Mutating a minibinder against Helicobacter pylori ribosomal protein uL5

A proline lodged within a helix marked the binding site on large ribosomal subunit protein uL5 from Helicobacter pylori. Around it lay hydrophobic side chains interspersed with charged ones, and against this surface sat a helical minibinder of 69 residues. All structures and effects on binding described here were computed, and none was measured in an experiment.

Target sequence: MFGLKQFYQNEVRAKLAQELDIKNPMLLPKLEKIVISVGAGAHAKDMKIMQNIAQTISLVAGQKAVITKAKKSVAGFKIREGMAVGAKVTLRNKRMYNFLEKLIVISLPRVKDFRGISRNGFDGRGNYTFGINEQLIFPEVVYDDIMVSHGMNITMVTSTDNDKEAFKLLELLGLPFAKVR

Starting binder, the initial lead: MKWEEFKEKLEEIYESSPSDKDGKILFLMLLKLRKKAYEELKDKESEKELDNMLEGQIAIFRIIFQGNN

Backbone model:
Amino acid sequence: MFGLKQFYQNEVRAKLAQELDIKNPMLLPKLEKIVISVGAGAHAKDMKIMQNIAQTISLVAGQKAVITKAKKSVAGFKIREGMAVGAKVTLRNKRMYNFLEKLIVISLPRVKDFRGISRNGFDGRGNYTFGINEQLIFPEVVYDDIMVSHGMNITMVTSTDNDKEAFKLLELLGLPFAKVR
Amino acid sequence: MKWEEFKEKLEEIYESSPSDKDGKILFLMLLKLRKKAYEELKDKESEKELDNMLEGQIAIFRIIFQGNN
Repeated sequence: MFGLKQFYQNEVRAKLAQELDIKNPMLLPKLEKIVISVGAGAHAKDMKIMQNIAQTISLVAGQKAVITKAKKSVAGFKIREGMAVGAKVTLRNKRMYNFLEKLIVISLPRVKDFRGISRNGFDGRGNYTFGINEQLIFPEVVYDDIMVSHGMNITMVTSTDNDKEAFKLLELLGLPFAKVR
Repeated sequence: MKWEEFKEKLEEIYESSPSDKDGKILFLMLLKLRKKAYEELKDKESEKELDNMLEGQIAIFRIIFQGNN
């Protein structure tokens, strides 16, 4: 019924237009995709662990994750081209908003000593990334089913290349940014 | 904790914060989303897990509307 996508459409767009002085609705900042990724190079030789990580990310996202492979060898004995080094999933549209809603309302409240997400995660091109230290904060993750504790990076790709516009969009969507002190 | 008790705690946090016209719209939306999540989880989670989530949500509301206290 009510959801974050409807809130964006019904309330956030109008507020963005007002605050950013944007008259063309095609130019309003919007969230384009969320990428959930896990770097697991330390487990590159253990495909069972890698598959478990991918399964966990798939449950969290509600969409099948893919195993990521190294594109080039890294010097030394660590990683060769083609080795599984992590997992990722890209969420768009309804699944993207459903994940964002779950993150804000259910998962972030489970973070121990949560003090807000950093304002320093913007890349200068309107994209925001922050890290989660353990997958157990998500309700889909069952303790008995995990092989290793791992975190994940959550990247929010917006339609703007202006970090200030991207920040305002994410703030109005309810992301709990830490205050500058 | 029951929903009405939880809702009253969130309302106190918002009302004791610096008032902001745009903040009212965000507060009401976040409250609706918490209600939706509570109804989905109350029959699936243990009482302990639900209470832990609600306490975390109270902390997040303090971050959003009052700052890190």

Step 1. The Met29Lys, Lys32Met and Glu45Arg variant was built from the starting binder and was predicted to bind far more weakly. Originally, Met29 lay against target Leu4 and Phe7, Lys32 rested on target Phe2, and Glu45 formed a salt bridge with target Arg110. The variant could not be placed reliably. A charge on a hydrophobic patch and an arginine facing another arginine were both plausible causes.

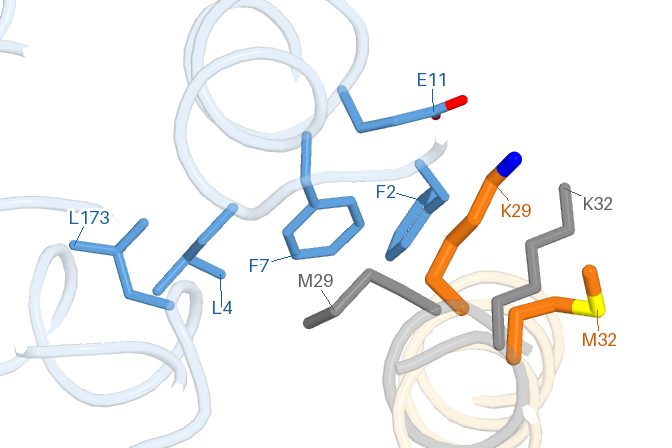
Met29Lys and Lys32Met near target Phe2, Leu4 and Phe7, with old side chains gray, new ones orange and target residues blue. The close-ups each come from a single predicted structure, whose polar contacts are dashed; the text follows the consensus of the predictions, so the two can differ.

Step 2. With Asp22Phe present, the binder's hold was predicted to tighten. In the second helix, Asp22 had paired with target Lys15 but sat near the like charge of target Glu19. Phenylalanine nestled among target Phe7, Glu11, Val12, Lys15 and Leu172, while binder Asp20 took over the salt bridge. Burying nonpolar surface and relieving repulsion probably outweighed losses elsewhere, including the bridge from binder Lys36 to target Glu101. This variant became the current lead.

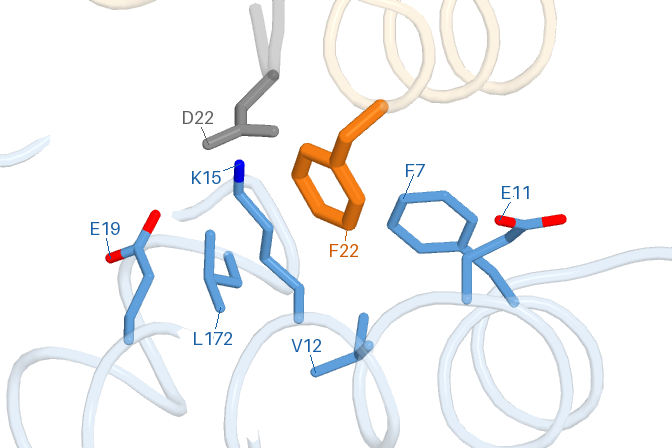
Asp22Phe with target Phe7, Glu11, Val12, Lys15, Glu19 and Leu172.

Step 3. Compared with the current lead, Gly67Tyr was computed to be about equivalent. Glycine and tyrosine alike only grazed target Lys179 from this loop position, so the ring found little to cover. It was not kept.

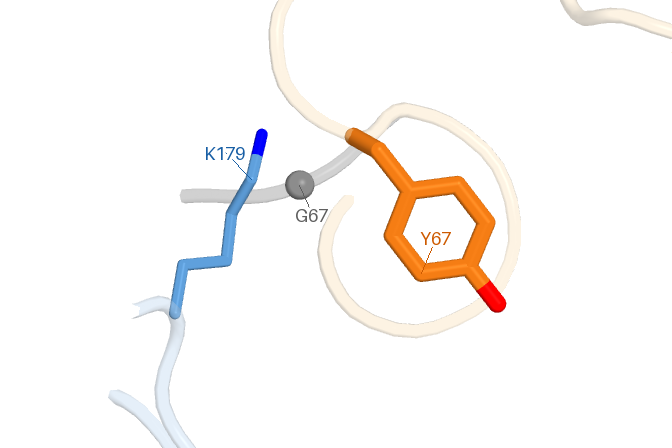
Gly67Tyr with target Lys179.

Step 4. When Lys32Ser was applied, predicted binding stayed about flat. Serine gave up the lysine's contact with target Phe2, suggesting that it contributed little. The lead kept Lys32.

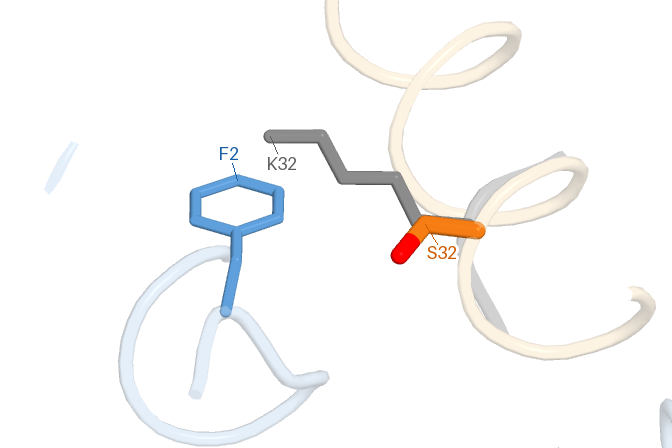
Lys32Ser with target Phe2.

Step 5. Checked in silico, Ile25Phe looked like a wash. Isoleucine had touched target Phe7 and Glu11, whereas the larger ring met only Glu11. The lead was unchanged.

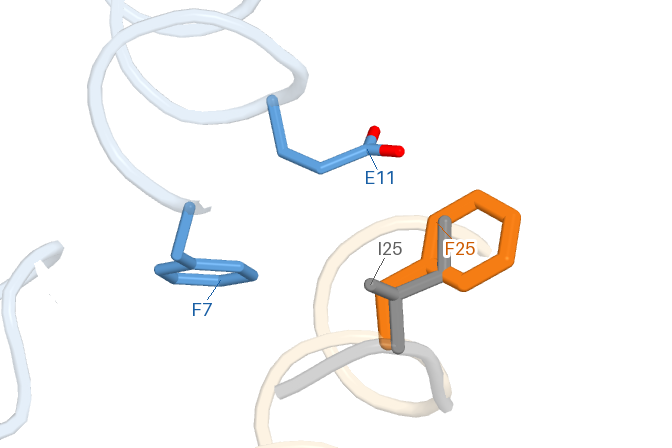
Ile25Phe with target Phe7 and Glu11.

Step 6. Calculations indicated that Leu33Arg, Asn52Tyr, Gly56Ile and Asn68Gln together strongly disfavored complex formation. Leu33 had rested on target Glu101 and Val105, Asn52 and Gly56 had skimmed target Pro109, and Asn68 had met target Lys179. No dependable binding arrangement emerged. Burying arginine or crowding the proline might have been responsible, but neither was tested alone.

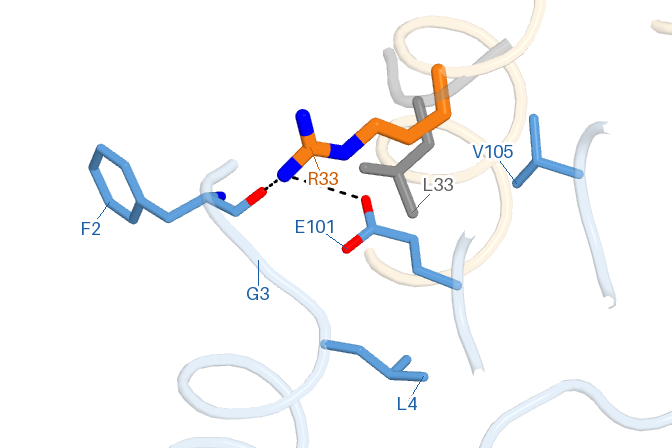
Leu33Arg with target Leu4, Glu101 and Val105.

Step 7. Built from the current lead, the Glu8Lys variant was predicted to be neither stronger nor weaker. Neither side chain engaged the target steadily from the first helix, which probably explained why reversing the charge mattered little. Glu8 stayed.

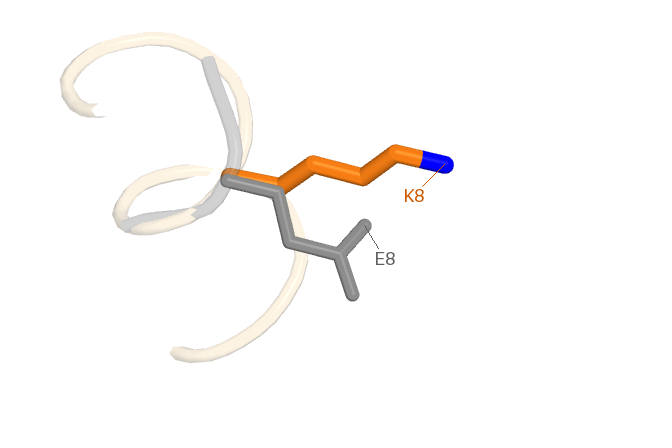
Glu8Lys, with no target residue close enough to draw.

Step 8. With Leu26Phe, Leu33Glu, Leu41His and Asn69Leu present, the modeled hold loosened greatly. Leu26 had contacted target Phe7, Leu33 target Glu101 and Val105, and Leu41 target Ile106, while Asn69 had no regular partner. The variant's placement was too uncertain to assign contacts. Glutamate beside target Glu101 was one suspect, although disturbing the other leucines could also have hurt.

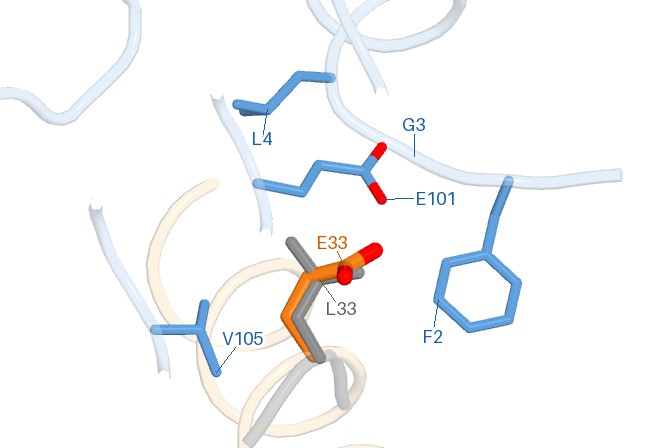
Leu33Glu, laid onto the earlier design's pose, with target Leu4, Glu101 and Val105.

Step 9. Against the current lead, Met53Tyr, Ile60Leu and Ile63Val were computed to be far worse. In the third helix, Tyr53 traded packing on target Ile106 for a hydrogen bond to the target's Val105 backbone. Leu60 kept the same partners, and Val63 exchanged target Phe114 for Gly116. Binder Ala37 and Leu41 also lost target Ile106, so uncovering that hydrophobic residue may have cost more than new hydrogen bonding returned.

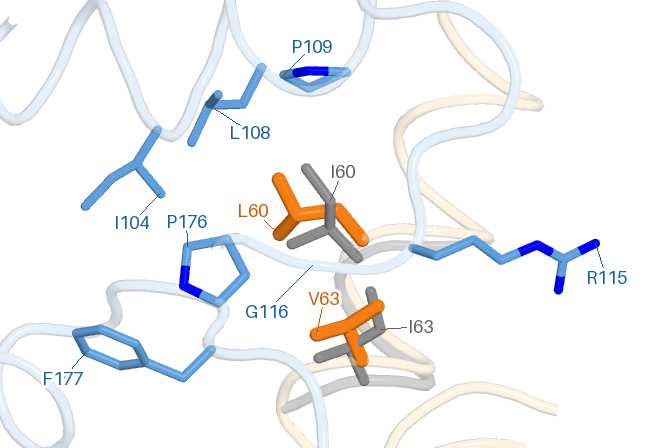
Ile60Leu and Ile63Val with target Leu108, Pro109, Arg115, Gly116 and Pro176.

Step 10. When Phe22Asn was applied, predicted binding went down. Asparagine hydrogen-bonded to target Lys15 and Glu19 but left target Phe7, Glu11, Val12 and Leu172, and binder Asp20 lost its salt bridge. Polar bonds, which compete with water, apparently could not replace the ring's packing.

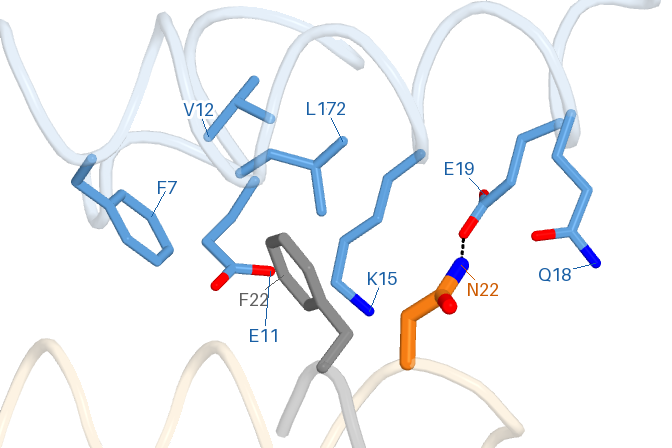
Phe22Asn with target Phe7, Val12, Lys15, Glu19 and Leu172.

Step 11. Checked computationally, Asn69Asp made no appreciable difference. The binder's last residue had no lasting target contact in either form, and the mutation was set aside.

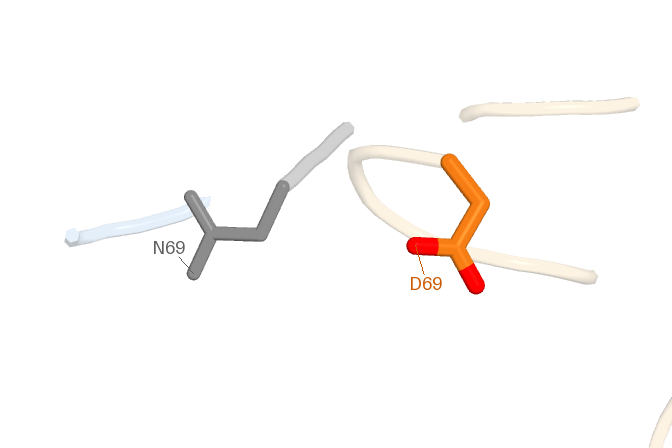
Asn69Asp, with the old binder laid onto the new pose and no target residue close enough to draw.

Step 12. Calculations indicated that Phe22Met, Gly67Ile and Asn68Asp disfavored complex formation. Methionine kept the ring's partners except target Val12. Ile67 gained a backbone hydrogen bond to target Lys179, and Asp68 formed a salt bridge with it. These loop contacts may have failed to offset poorer packing at binder position 22, though the effects were not separated.

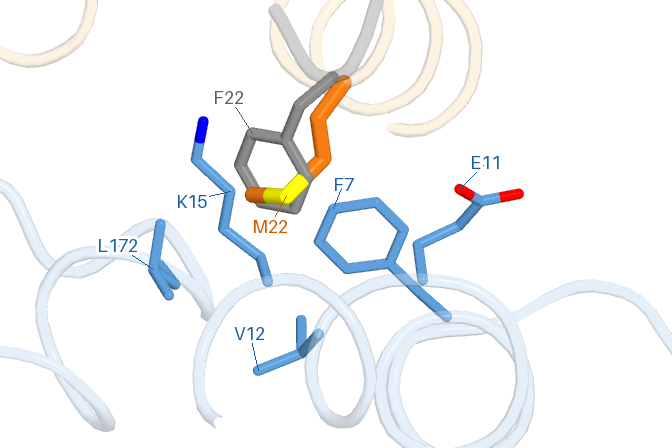
Phe22Met with target Phe7, Glu11, Val12, Lys15 and Leu172.

Step 13. The Phe22Tyr, Ile25Gln, Leu33Ala and Asn52Gly variant was predicted to be much weaker than the current lead. Tyrosine hydrogen-bonded to the target's Glu171 backbone but retained only Leu172 of phenylalanine's partners. Gln25 scarcely reached target Glu11, Ala33 only brushed target Glu101 and Val105, and position 52 remained marginal. Thinner packing along the binder's second helix was a likely explanation.

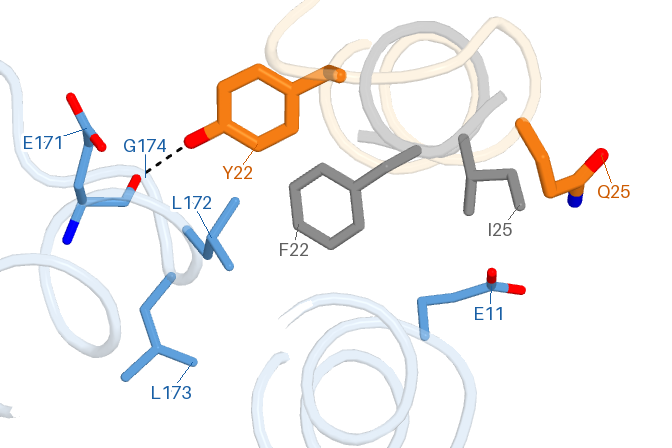
Phe22Tyr and Ile25Gln, with the old binder laid onto the new pose, near target Glu11, Glu171 and Leu172.

Step 14. With Ile25Phe, Arg34Met and Ile60Val present, the predicted hold tightened greatly. Phe25 kept target Glu11 but lost Phe7, Met34 lay on target Val105 as arginine had, and Val60 kept target Pro109, Phe114 and Pro176 but lost Leu108. These contacts did not explain the gain, though methionine might have suited the nonpolar valine better. Ile25Phe alone had been neutral, pointing to the other mutations or to the combination. All three entered the current lead.

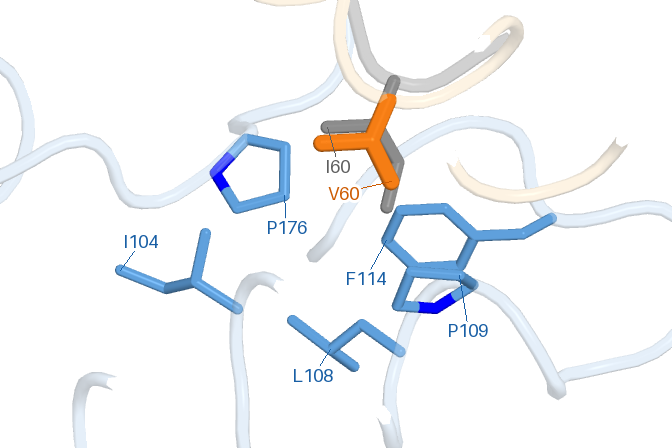
Ile60Val with target Leu108, Pro109, Phe114 and Pro176.

Step 15. Relative to that lead, the binder mutations Phe6Leu, Glu15Lys, Lys35Glu and Leu54Gln were computed to be better. None of these positions contacted the target steadily before or after, although binder Met53 newly reached target Arg110. The benefit was presumably indirect, perhaps through helix packing or charge distribution. All four were carried forward.

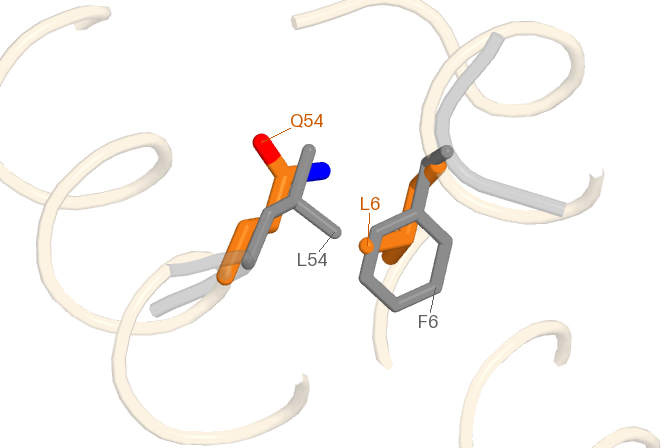
Phe6Leu and Leu54Gln, with no target residue close enough to draw.

Step 16. When Lys32Ser was applied to the new lead, modeled binding stayed roughly level. Lysine had leaned on target Phe2 and serine hardly reached it, again suggesting a dispensable contact. The mutation was not adopted.

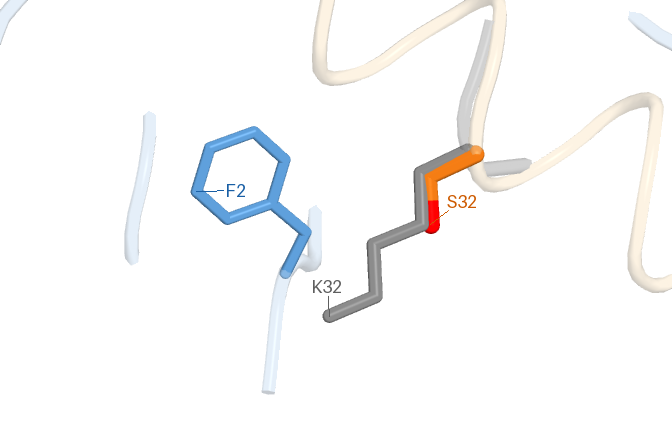
Lys32Ser with target Phe2.

Step 17. Checked in silico, Phe22Asp, Phe25Tyr, Gly56Tyr and Gln57Tyr looked like a major downgrade. Asp22 paired with target Lys15 but abandoned the ring's other partners, while Tyr25 stayed on target Glu11. Tyr56 gained target Leu108, Pro109 and Phe114 plus a hydrogen bond to the Ile104 backbone, and Tyr57 preserved the bond to target Val105. However, binder Met53 lost target Ile106 and Arg110, and binder Val60 lost target Pro109. The added bulk may have displaced existing packing, compounding the removal of Phe22.

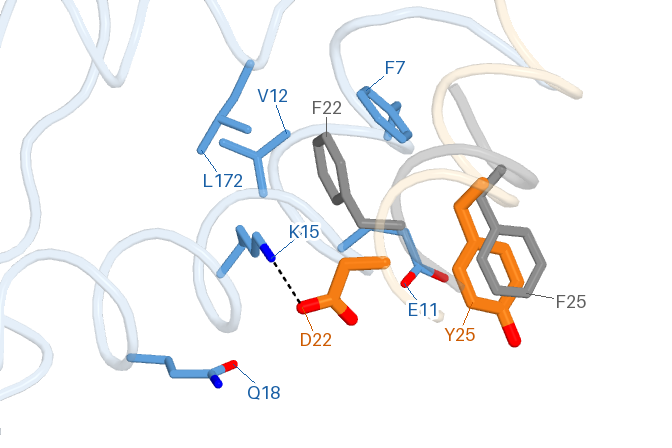
Phe22Asp and Phe25Tyr with target Phe7, Glu11, Val12, Lys15 and Leu172.

Step 18. Calculations indicated that Phe22Trp, Glu45Tyr and Ile63Tyr strongly disfavored complex formation. Trp22 lost target Glu11 and Val12. Tyr45 replaced the salt bridge to target Arg110 with a hydrogen bond and packing. Tyr63 bonded to the target's Arg115 backbone but left target Phe114 and Pro176. The larger side chains seemed to fit less well, though no single one could be blamed.

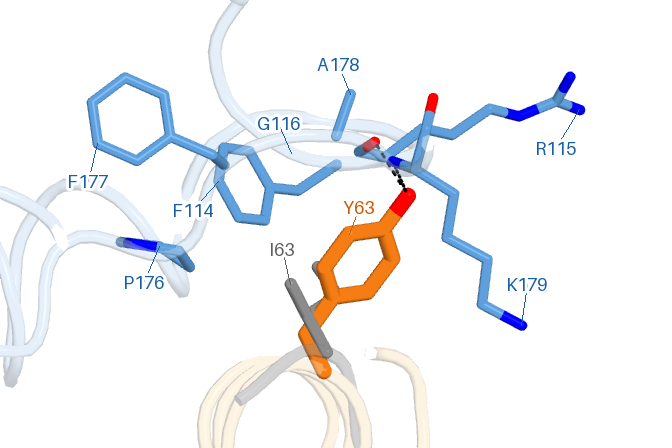
Ile63Tyr with target Phe114, Arg115, Gly116 and Pro176.

The best design was the lead from step 15, predicted to bind far better than the start. It carried Phe6Leu, Glu15Lys, Asp22Phe, Ile25Phe, Arg34Met, Lys35Glu, Leu54Gln and Ile60Val.

Final binder: MKWEELKEKLEEIYKSSPSDKFGKFLFLMLLKLMEKAYEELKDKESEKELDNMQEGQIAVFRIIFQGNN

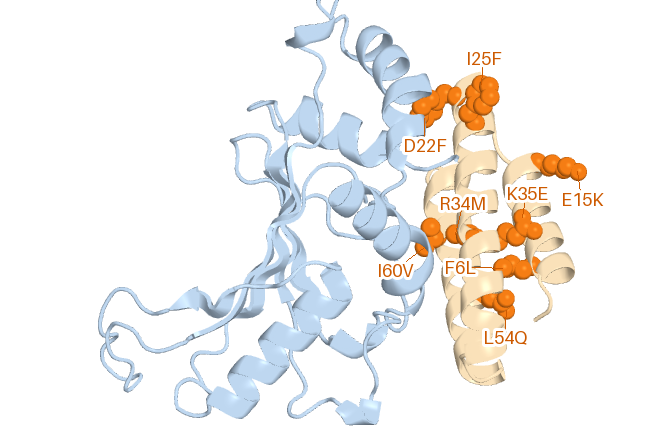
The final complex, with the target pale blue, the binder pale orange and side chains that differ from the start as orange spheres.

The predictions most clearly favored phenylalanine at binder position 22, against target Phe7, Val12 and Leu172. Aspartate and asparagine were worse there, while methionine, tyrosine and tryptophan appeared only in losing combinations. The favored design continued this nonpolar face with Leu26, Met29, Leu33, Met34, Ala37, Leu41 and Met53, covering target Leu4, Phe7, Val105 and Ile106. Its branched aliphatic Val60, Ile63 and Ile64 covered the target patch of Pro109, Phe114 and Pro176. Acidic binder Asp20 and Glu45 met target Lys15 and Arg110, and binder Gln57 hydrogen-bonded to the target's Val105 backbone.

Single mutations at binder positions 8, 25, 32, 67 and 69 changed little. The predictions disfavored combinations that put charge into the nonpolar face, shrank Leu33 or crowded the third helix with tyrosines, and they generally favored keeping hydrophobic coverage over trading it for extra hydrogen bonds.